The target was the thiamine biosynthesis protein ThiS from Dyella, with this sequence: MGGRARRCRCIARRRAGRCLRQRPSGRVPALRECPMKVRINLFGALRDADASGYIELEVPEPCTIGELRELLRDHLRTYAPHISVGLVQRSAFASNDEILHNHRLLPEHGQIAILPPVSGG

The starting binder was a nanobody, numbered sequentially along its chain: QVQLAESGGGLVQPGGSLRLSCSASGGFDGILLTGWYRQAPGKQRELVASIFSNGGGATNYADSVKGRFTISRDNVEKRVYLEMNNLKPEDTAVYYCNALYDYRFYWGQGTQVTVSS

Backbone model:
């Protein structure tokens, strides 16, 4: 792990309940030890969650869209409690060229959009 | 439905500049994300730059074009532009725009950019 911002190096200083599974004894568990930054661009009603128009989170690498959805819900519960949990659950995630369902992995470049329900909604 | 059209491609010498334009046949205001991609012969299509329509207008660039290319969105002219400066032979490719509209991605037909002496 000689890399820098681009190398995945999750250090034990992260708590054992987060992206680490081992005790914080200096050991780095498997692939889920390396946090990455993800930028979630907000649209529609979700823009009210952050005046900047996006939310940045540190997530394990790899991270599924389903896991990201739960981390976002946890974030909003603390920092934007006026946003309905149901809204996040009904929203879709998109990369630069496709809609990403819950089982898919986050793009490596760390940018994604969250799209609230349209029409009927 | 949205139909995208690229324009502005051509032949240019190394170090030159081109400005690509992506227009939509309708629904421009509903486009949430636009990207420019390129595909060189024998290579996979790659993202060059993207821009979100949200208030932040966040952009993303491939490492190979940072500092040389600029993506922008013009809400008056209803176009997304890719301004390409200091062009290199390795920038030679067909350039495509895409757009996220109504939970779907739409693609243009492409415009050729050739950088050659």
């Amino acid at each position: 792990m000689g890399g820098r911002a681009r190398r995945c190096r999750c250090i034990a200083r992260r708590r054992a309940g987060r992206c680490l599974r081992q005790r914080p004894s200096g050991r780095v568990p498997a692939l889920r030890e390396c946090p990455m930054k993800v930028r979630i661009n907000l649209f529609g009603a979700l823009r009210d969650a952050d005046a900047s128009g996006y939310i940045e989170l540190e997530v394990p690498e790899p991270c599924t869209i389903g896991e990201l959805r739960e981390l976002l819900r946890d974030h909003l519960r603390t920092y934007a409690p006026h946003i309905s949990v149901g809204l996040v659950q009904r929203s879709a995630f998109a990369s630069n060229d496709e809609i990403l369902h819950n089982h898919r992995l986050l793009p490596e470049h760390g940018q994604i959009a969250i799209l609230p329900p349209v029409s009927g909604g | 439905q949205v139909q995208l059209a690229e324009s502005g491609g051509g032949l240019v010498q190394p170090g030159g500049s081109l400005r690509l334009s992506c227009s939509a046949s309708g629904g421009f205001d509903g486009i949430l994300l636009t990207g420019w991609y390129r595909q060189a012969p024998g290579k996979q299509r790659e993202l060059v730059a993207s821009i979100f329509s949200n208030g932040g207008g966040a952009t993303n660039y491939a490492d190979s074009v940072k500092g040389r290319f600029t993506i922008s969105r013009d809400n008056v002219e209803k176009r997304v532009y890719l301004e390409m400066n200091n062009l290199k032979p390795e920038d030679t490719a067909v350039y495509y725009c895409n757009a996220l509209y109504d939970y779907r991605f739409y693609w243009g037909q492409g415009t050729q950019v050739t950088v050659s002496s």

Every structure and binding outcome described here came from computation, and none from experiment.

## Step 1: Phe52 to glycine

Changing the binder's phenylalanine 52 to glycine was predicted to lower binding. This CDR2 ring had rested against the target's Asn41, Phe43 and Ala113. Glycine left no side chain to cover that surface, and the variant had no reliable pose.

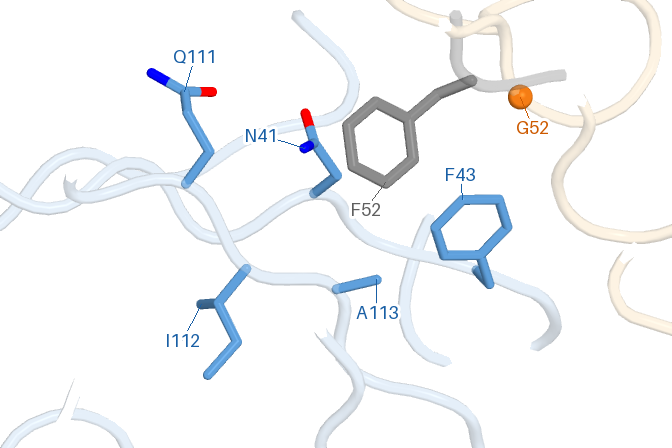
Phenylalanine 52 to glycine near target Asn41, Phe43 and Ala113, with the old side chain gray, the new residue orange and the target blue. In every panel, a dashed line is a polar contact in that particular model; the text follows the consensus of the predictions, so the two can differ.

## Step 2: Asn54 to phenylalanine

Compared with the running best, the binder carrying asparagine 54 to phenylalanine showed a predicted loss of affinity. Asn54, in CDR2, had lain against target Phe43. Aromatic rings can pair well, but no convincing complex emerged, perhaps because the site favored a compact polar group.

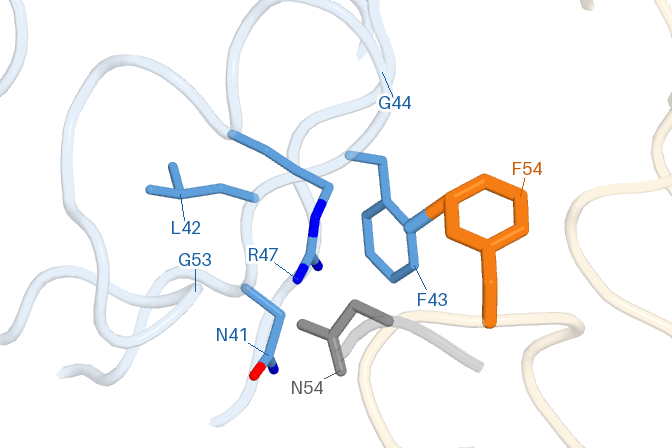
Asparagine 54 to phenylalanine near target Asn41, Phe43 and Gly53.

## Step 3: Phe52 to leucine

The phenylalanine 52 to leucine substitution reduced modelled affinity. Leucine kept the hydrophobic character, yet its placement was uncertain. The patch around target Asn41, Phe43 and Ala113 seemed to need a broad, flat ring.

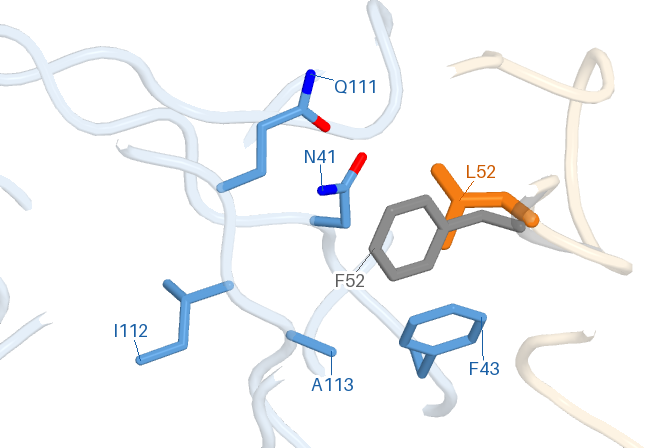
Phenylalanine 52 to leucine, overlaid on the earlier pose, near target Asn41, Phe43 and Ala113.

## Step 4: Leu100 to lysine

When leucine 100 became lysine, predicted binding went down. This CDR3 leucine had made a nonpolar contact with target Leu115. No dependable pose was found with lysine, whose charge would probably be costly to bury there.

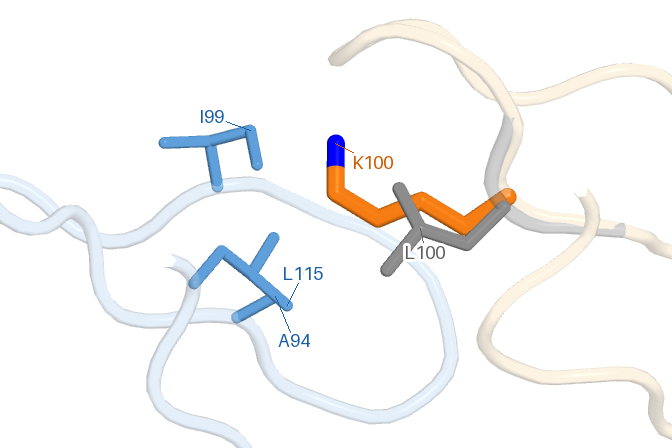
Leucine 100 to lysine, overlaid on the earlier pose, near target Ala94, Ile99 and Leu115.

## Step 5: Leu100 to valine

The binder with leucine 100 changed to valine lost computed affinity against the running best, and its docking was unresolved. Valine is nonpolar but shorter, so reaching target Leu115 may have required leucine's length too.

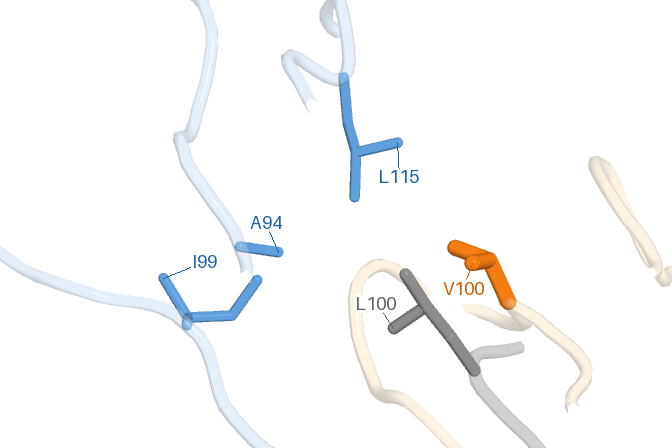
Leucine 100 to valine near target Ala94, Ile99 and Leu115.

## Step 6: Phe105 to arginine

Substituting phenylalanine 105 with arginine weakened predicted affinity. The CDR3 ring had lain along the target loop of Asn96, Asp97 and Glu98. Although arginine could in principle pair with those acids, it gave no trustworthy pose, suggesting that ring packing mattered more than opposite charge.

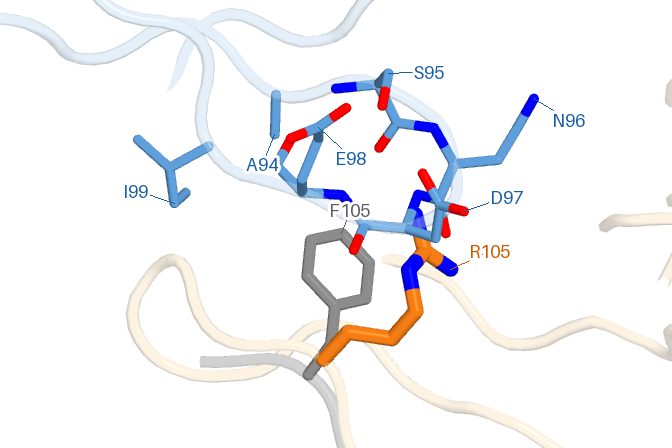
Phenylalanine 105 to arginine, overlaid on the earlier pose, near target Asn96, Asp97 and Glu98.

## Step 7: Phe52 to tryptophan

With phenylalanine 52 replaced by tryptophan, predicted binding stayed about flat. The larger ring still met target Asn41, Phe43 and Ala113, supporting the idea that an aromatic face suited this site. Elsewhere, the binder's framework Tyr37 lost its hydrogen bond to the backbone of target Asn96. The substitution was not kept.

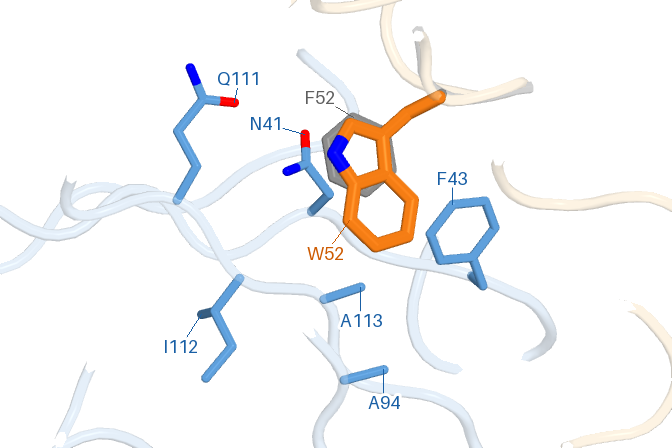
Phenylalanine 52 to tryptophan near target Asn41, Phe43 and Ala113.

## Step 8: Asn54 to glycine

Relative to the running best, asparagine 54 to glycine brought a loss of modelled affinity and left the pose in doubt. Glycine removed the side chain that had touched target Phe43, and may also have loosened CDR2.

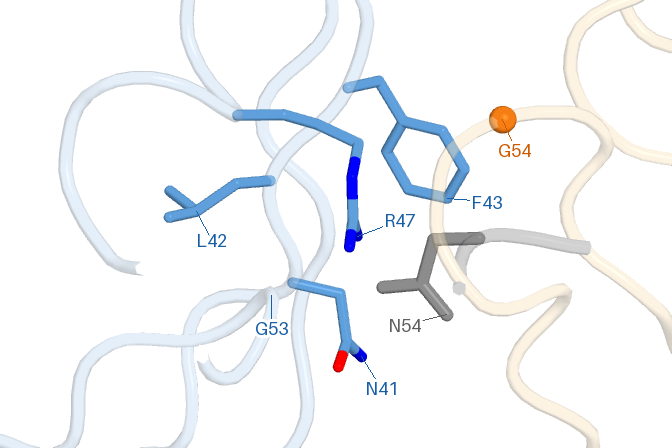
Asparagine 54 to glycine near target Asn41, Phe43 and Gly53.

## Step 9: Phe105 to alanine

The phenylalanine 105 to alanine substitution lowered expected affinity. No clear binding arrangement remained, probably because a methyl group could not span the target's Asn96, Asp97 and Glu98 as the ring had.

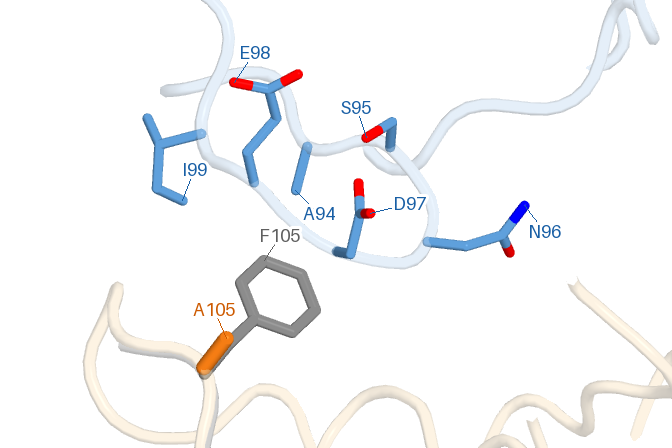
Phenylalanine 105 to alanine, overlaid on the earlier pose, near target Asn96, Asp97 and Glu98.

## Step 10: Asn98 to leucine

When asparagine 98 was changed to leucine, computed binding fell. This CDR3 residue had formed a hydrogen bond with the backbone of target Asn96. Leucine is similar in size but its side chain cannot make that bond, which may explain the unreliable pose.

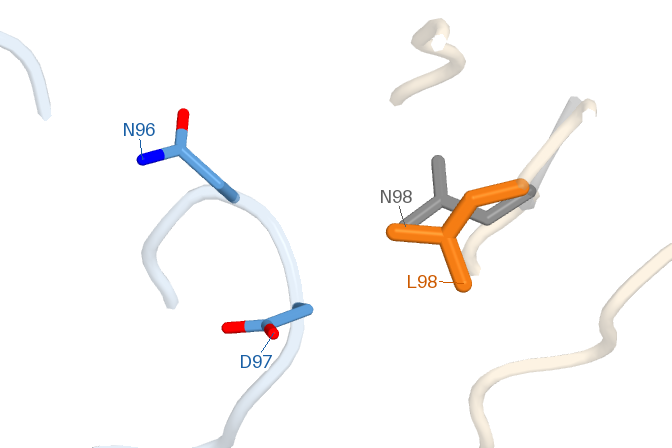
Asparagine 98 to leucine near target Asn96 and Asp97.

## Step 11: Asn54 to serine

The binder carrying asparagine 54 to serine had lower predicted affinity than the running best and could not be placed with certainty. Polarity alone seemed insufficient beside target Phe43, where the longer amide had made contact.

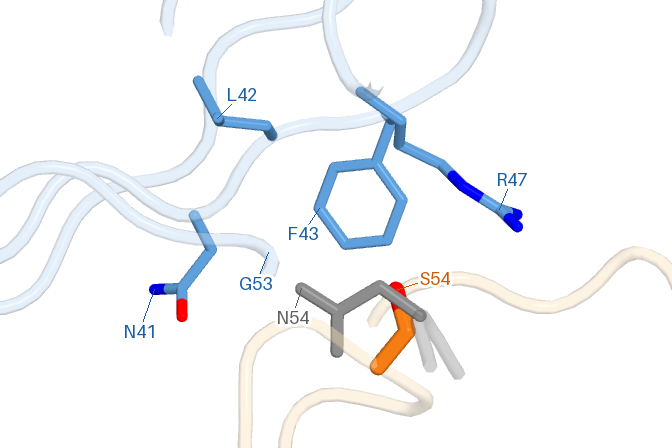
Asparagine 54 to serine near target Asn41, Phe43 and Gly53.

## Step 12: Leu32 to alanine

The leucine 32 to alanine substitution enhanced predicted affinity, and this design became the running best. Both side chains at this CDR1 position touched target Phe43, so that contact did not explain the gain. The smaller one may have let CDR2 settle closer: binder Phe52 now also reached target Gln111 and Ile112, and binder Asn54 formed a hydrogen bond to the backbone of target Gly53.

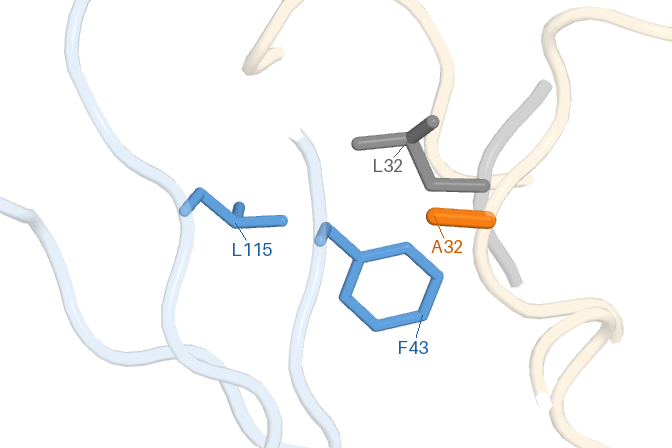
Leucine 32 to alanine near target Phe43 and Leu115.

## Step 13: Asn54 to isoleucine

Changing asparagine 54 to isoleucine sent predicted binding sharply down, with no credible pose. Asparagine had combined packing against target Phe43 with the hydrogen bond to target Gly53. Isoleucine's branched hydrocarbon could not supply that bond and may have fitted poorly.

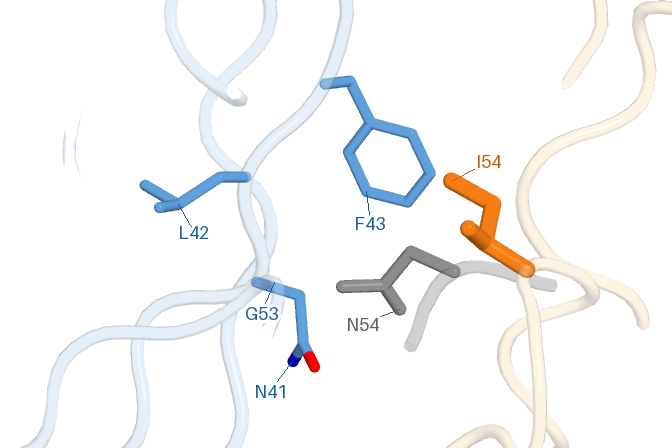
Asparagine 54 to isoleucine, overlaid on the earlier pose, near target Asn41, Phe43 and Gly53.

## Step 14: Phe52 to asparagine

Against the running best, the binder with phenylalanine 52 changed to asparagine showed a large loss of computed affinity. The ring had covered target Asn41, Phe43, Gln111, Ile112 and Ala113. A small polar amide presumably could not replace that surface, and the pose became uncertain.

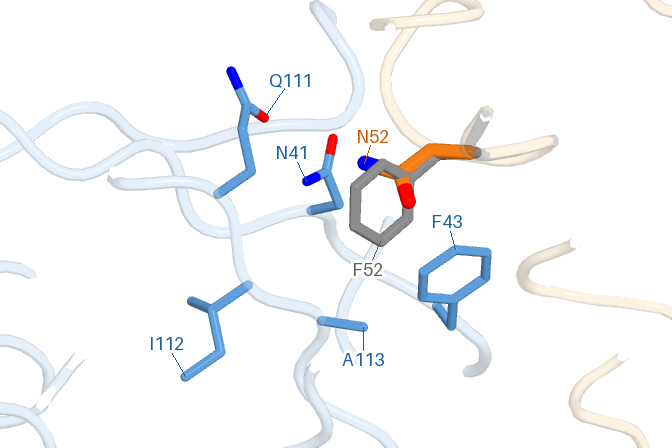
Phenylalanine 52 to asparagine, overlaid on the earlier pose, near target Asn41, Phe43, Gln111, Ile112 and Ala113.

## Step 15: Phe105 to aspartate

The phenylalanine 105 to aspartate substitution greatly reduced modelled affinity and yielded no dependable complex. Besides removing the ring from the target's Asn96 loop, it introduced a negative charge that target Asp97 and Glu98 would probably repel.

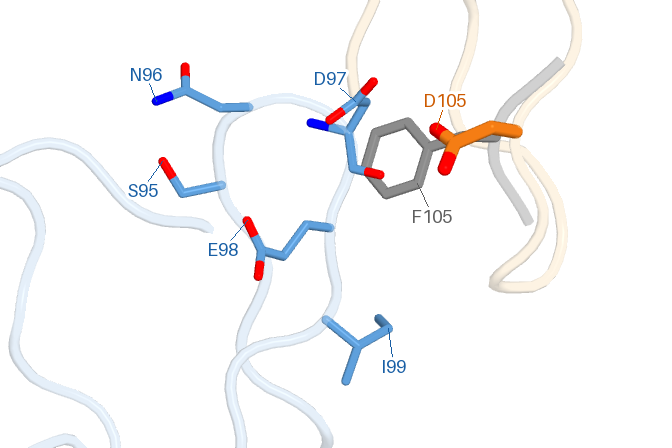
Phenylalanine 105 to aspartate near target Asn96, Asp97 and Glu98.

## Step 16: Asn54 to glycine, with Ala32

When asparagine 54 to glycine was applied to the Ala32 design, predicted binding dropped. This time a pose was obtained, in which glycine only grazed target Asn41. The packing against target Phe43 and the hydrogen bond to target Gly53 were gone, a likely reason for the loss.

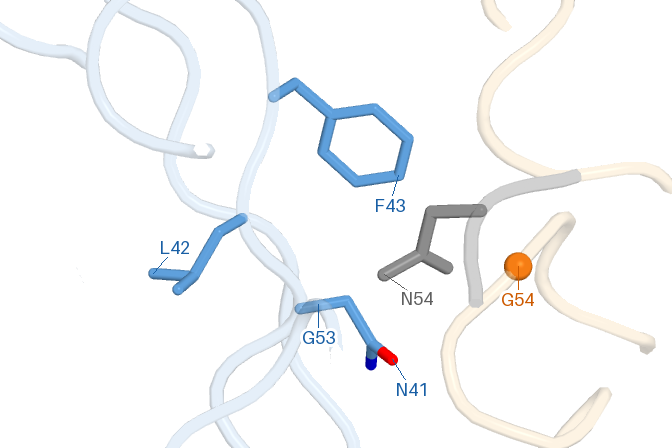
Asparagine 54 to glycine near target Asn41, Phe43 and Gly53.

## Step 17: Gly55 to leucine

The binder carrying glycine 55 to leucine gained predicted affinity over the running best and replaced it, retaining Ala32. Glycine in this CDR2 position had only brushed target Ser52 and Tyr54, whereas leucine sat against Ser52. The backbone of binder Gly56 also gained a hydrogen bond to target Arg39. Either contact could have helped.

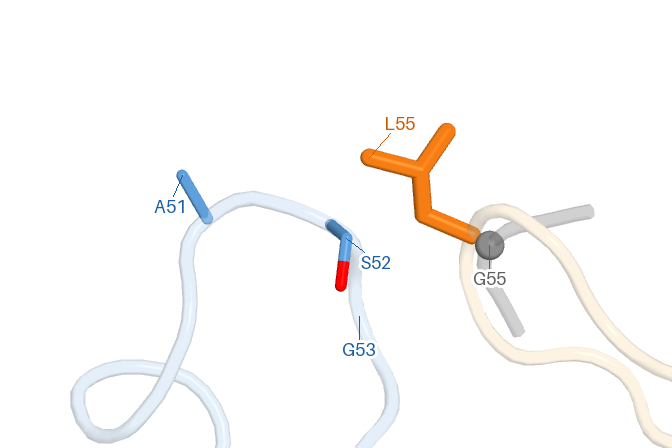
Glycine 55 to leucine near target Ala51, Ser52 and Gly53.

## Step 18: Phe105 to histidine

Substituting phenylalanine 105 with histidine cut expected affinity steeply, and the binder had no well-defined placement. Histidine is aromatic but smaller and more polar, so packing along target Asn96, Asp97 and Glu98 appeared to need a larger, nonpolar ring.

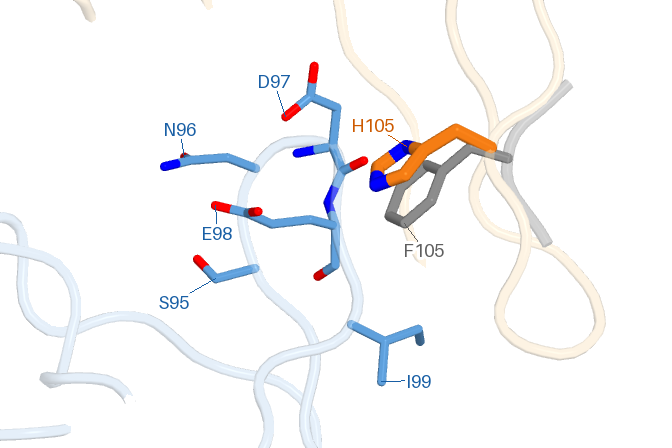
Phenylalanine 105 to histidine, overlaid on the earlier pose, near target Asn96, Asp97 and Glu98.

## Step 19: Ser53 to phenylalanine

With serine 53 changed to phenylalanine, predicted binding went up, and the substitution was kept. Both residues at this CDR2 position made only glancing contact with target Phe43. Meanwhile, binder Phe52 lost its packing against Phe43, and binder Gly56 lost its hydrogen bond to target Arg39. The contacts did not account for the improvement.

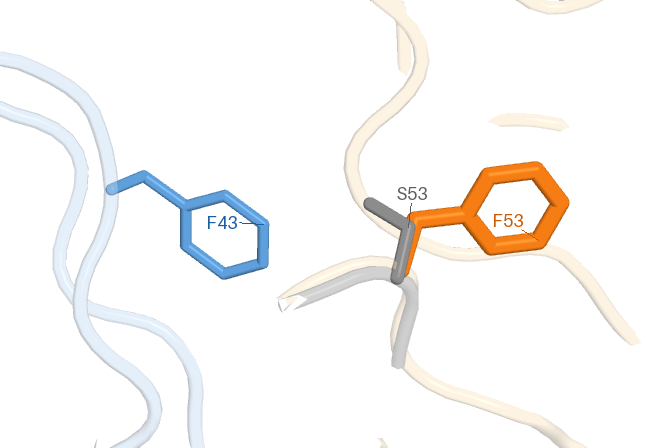
Serine 53 to phenylalanine near target Phe43.

## What the predictions favored

The overall best design combined leucine 32 to alanine, glycine 55 to leucine and serine 53 to phenylalanine. It had a confidently modelled interface and far better predicted binding than the start.

Its sequence was: QVQLAESGGGLVQPGGSLRLSCSASGGFDGIALTGWYRQAPGKQRELVASIFFNLGGATNYADSVKGRFTISRDNVEKRVYLEMNNLKPEDTAVYYCNALYDYRFYWGQGTQVTVSS

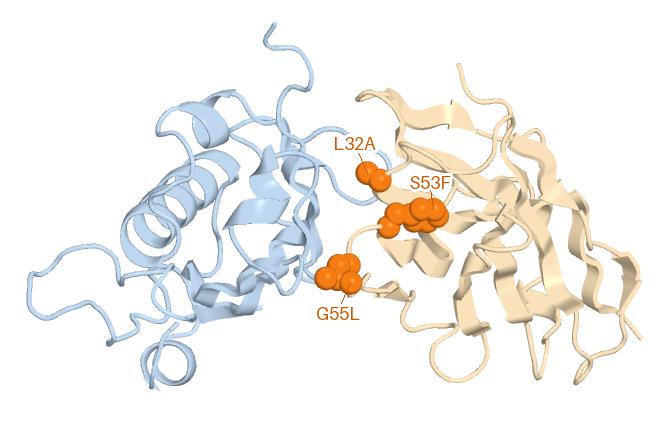
The whole final complex, with the target pale blue, the binder pale orange and the side chains that differ from the start as orange spheres.

Against the target's Asn41 and its strand from Gln111 to Ala113, the predictions favored a large aromatic residue at binder position 52, either phenylalanine or tryptophan. Asparagine outperformed every replacement at 54, and in the final design it touched target Phe43 and formed hydrogen bonds with target Asn41 and the Gly53 backbone. Nearby, the preferred residues were a small alanine at 32, leucine at 55 against target Ser52, and phenylalanine at 53, for unclear reasons.

Target Leu115 was best served by leucine at binder position 100, and the target's loop from Asn96 to Glu98 by phenylalanine at 105. Asparagine was preferred to leucine at 98, although its hydrogen bond was not among the final contacts. Binder Tyr37 and Tyr103 made hydrogen bonds to the target backbone but were never varied.

The predictions argued against shrinking the side chains at 52, 100 or 105, replacing the amide at 54, or putting a charge at 100 or 105, even a positive one facing the acidic loop.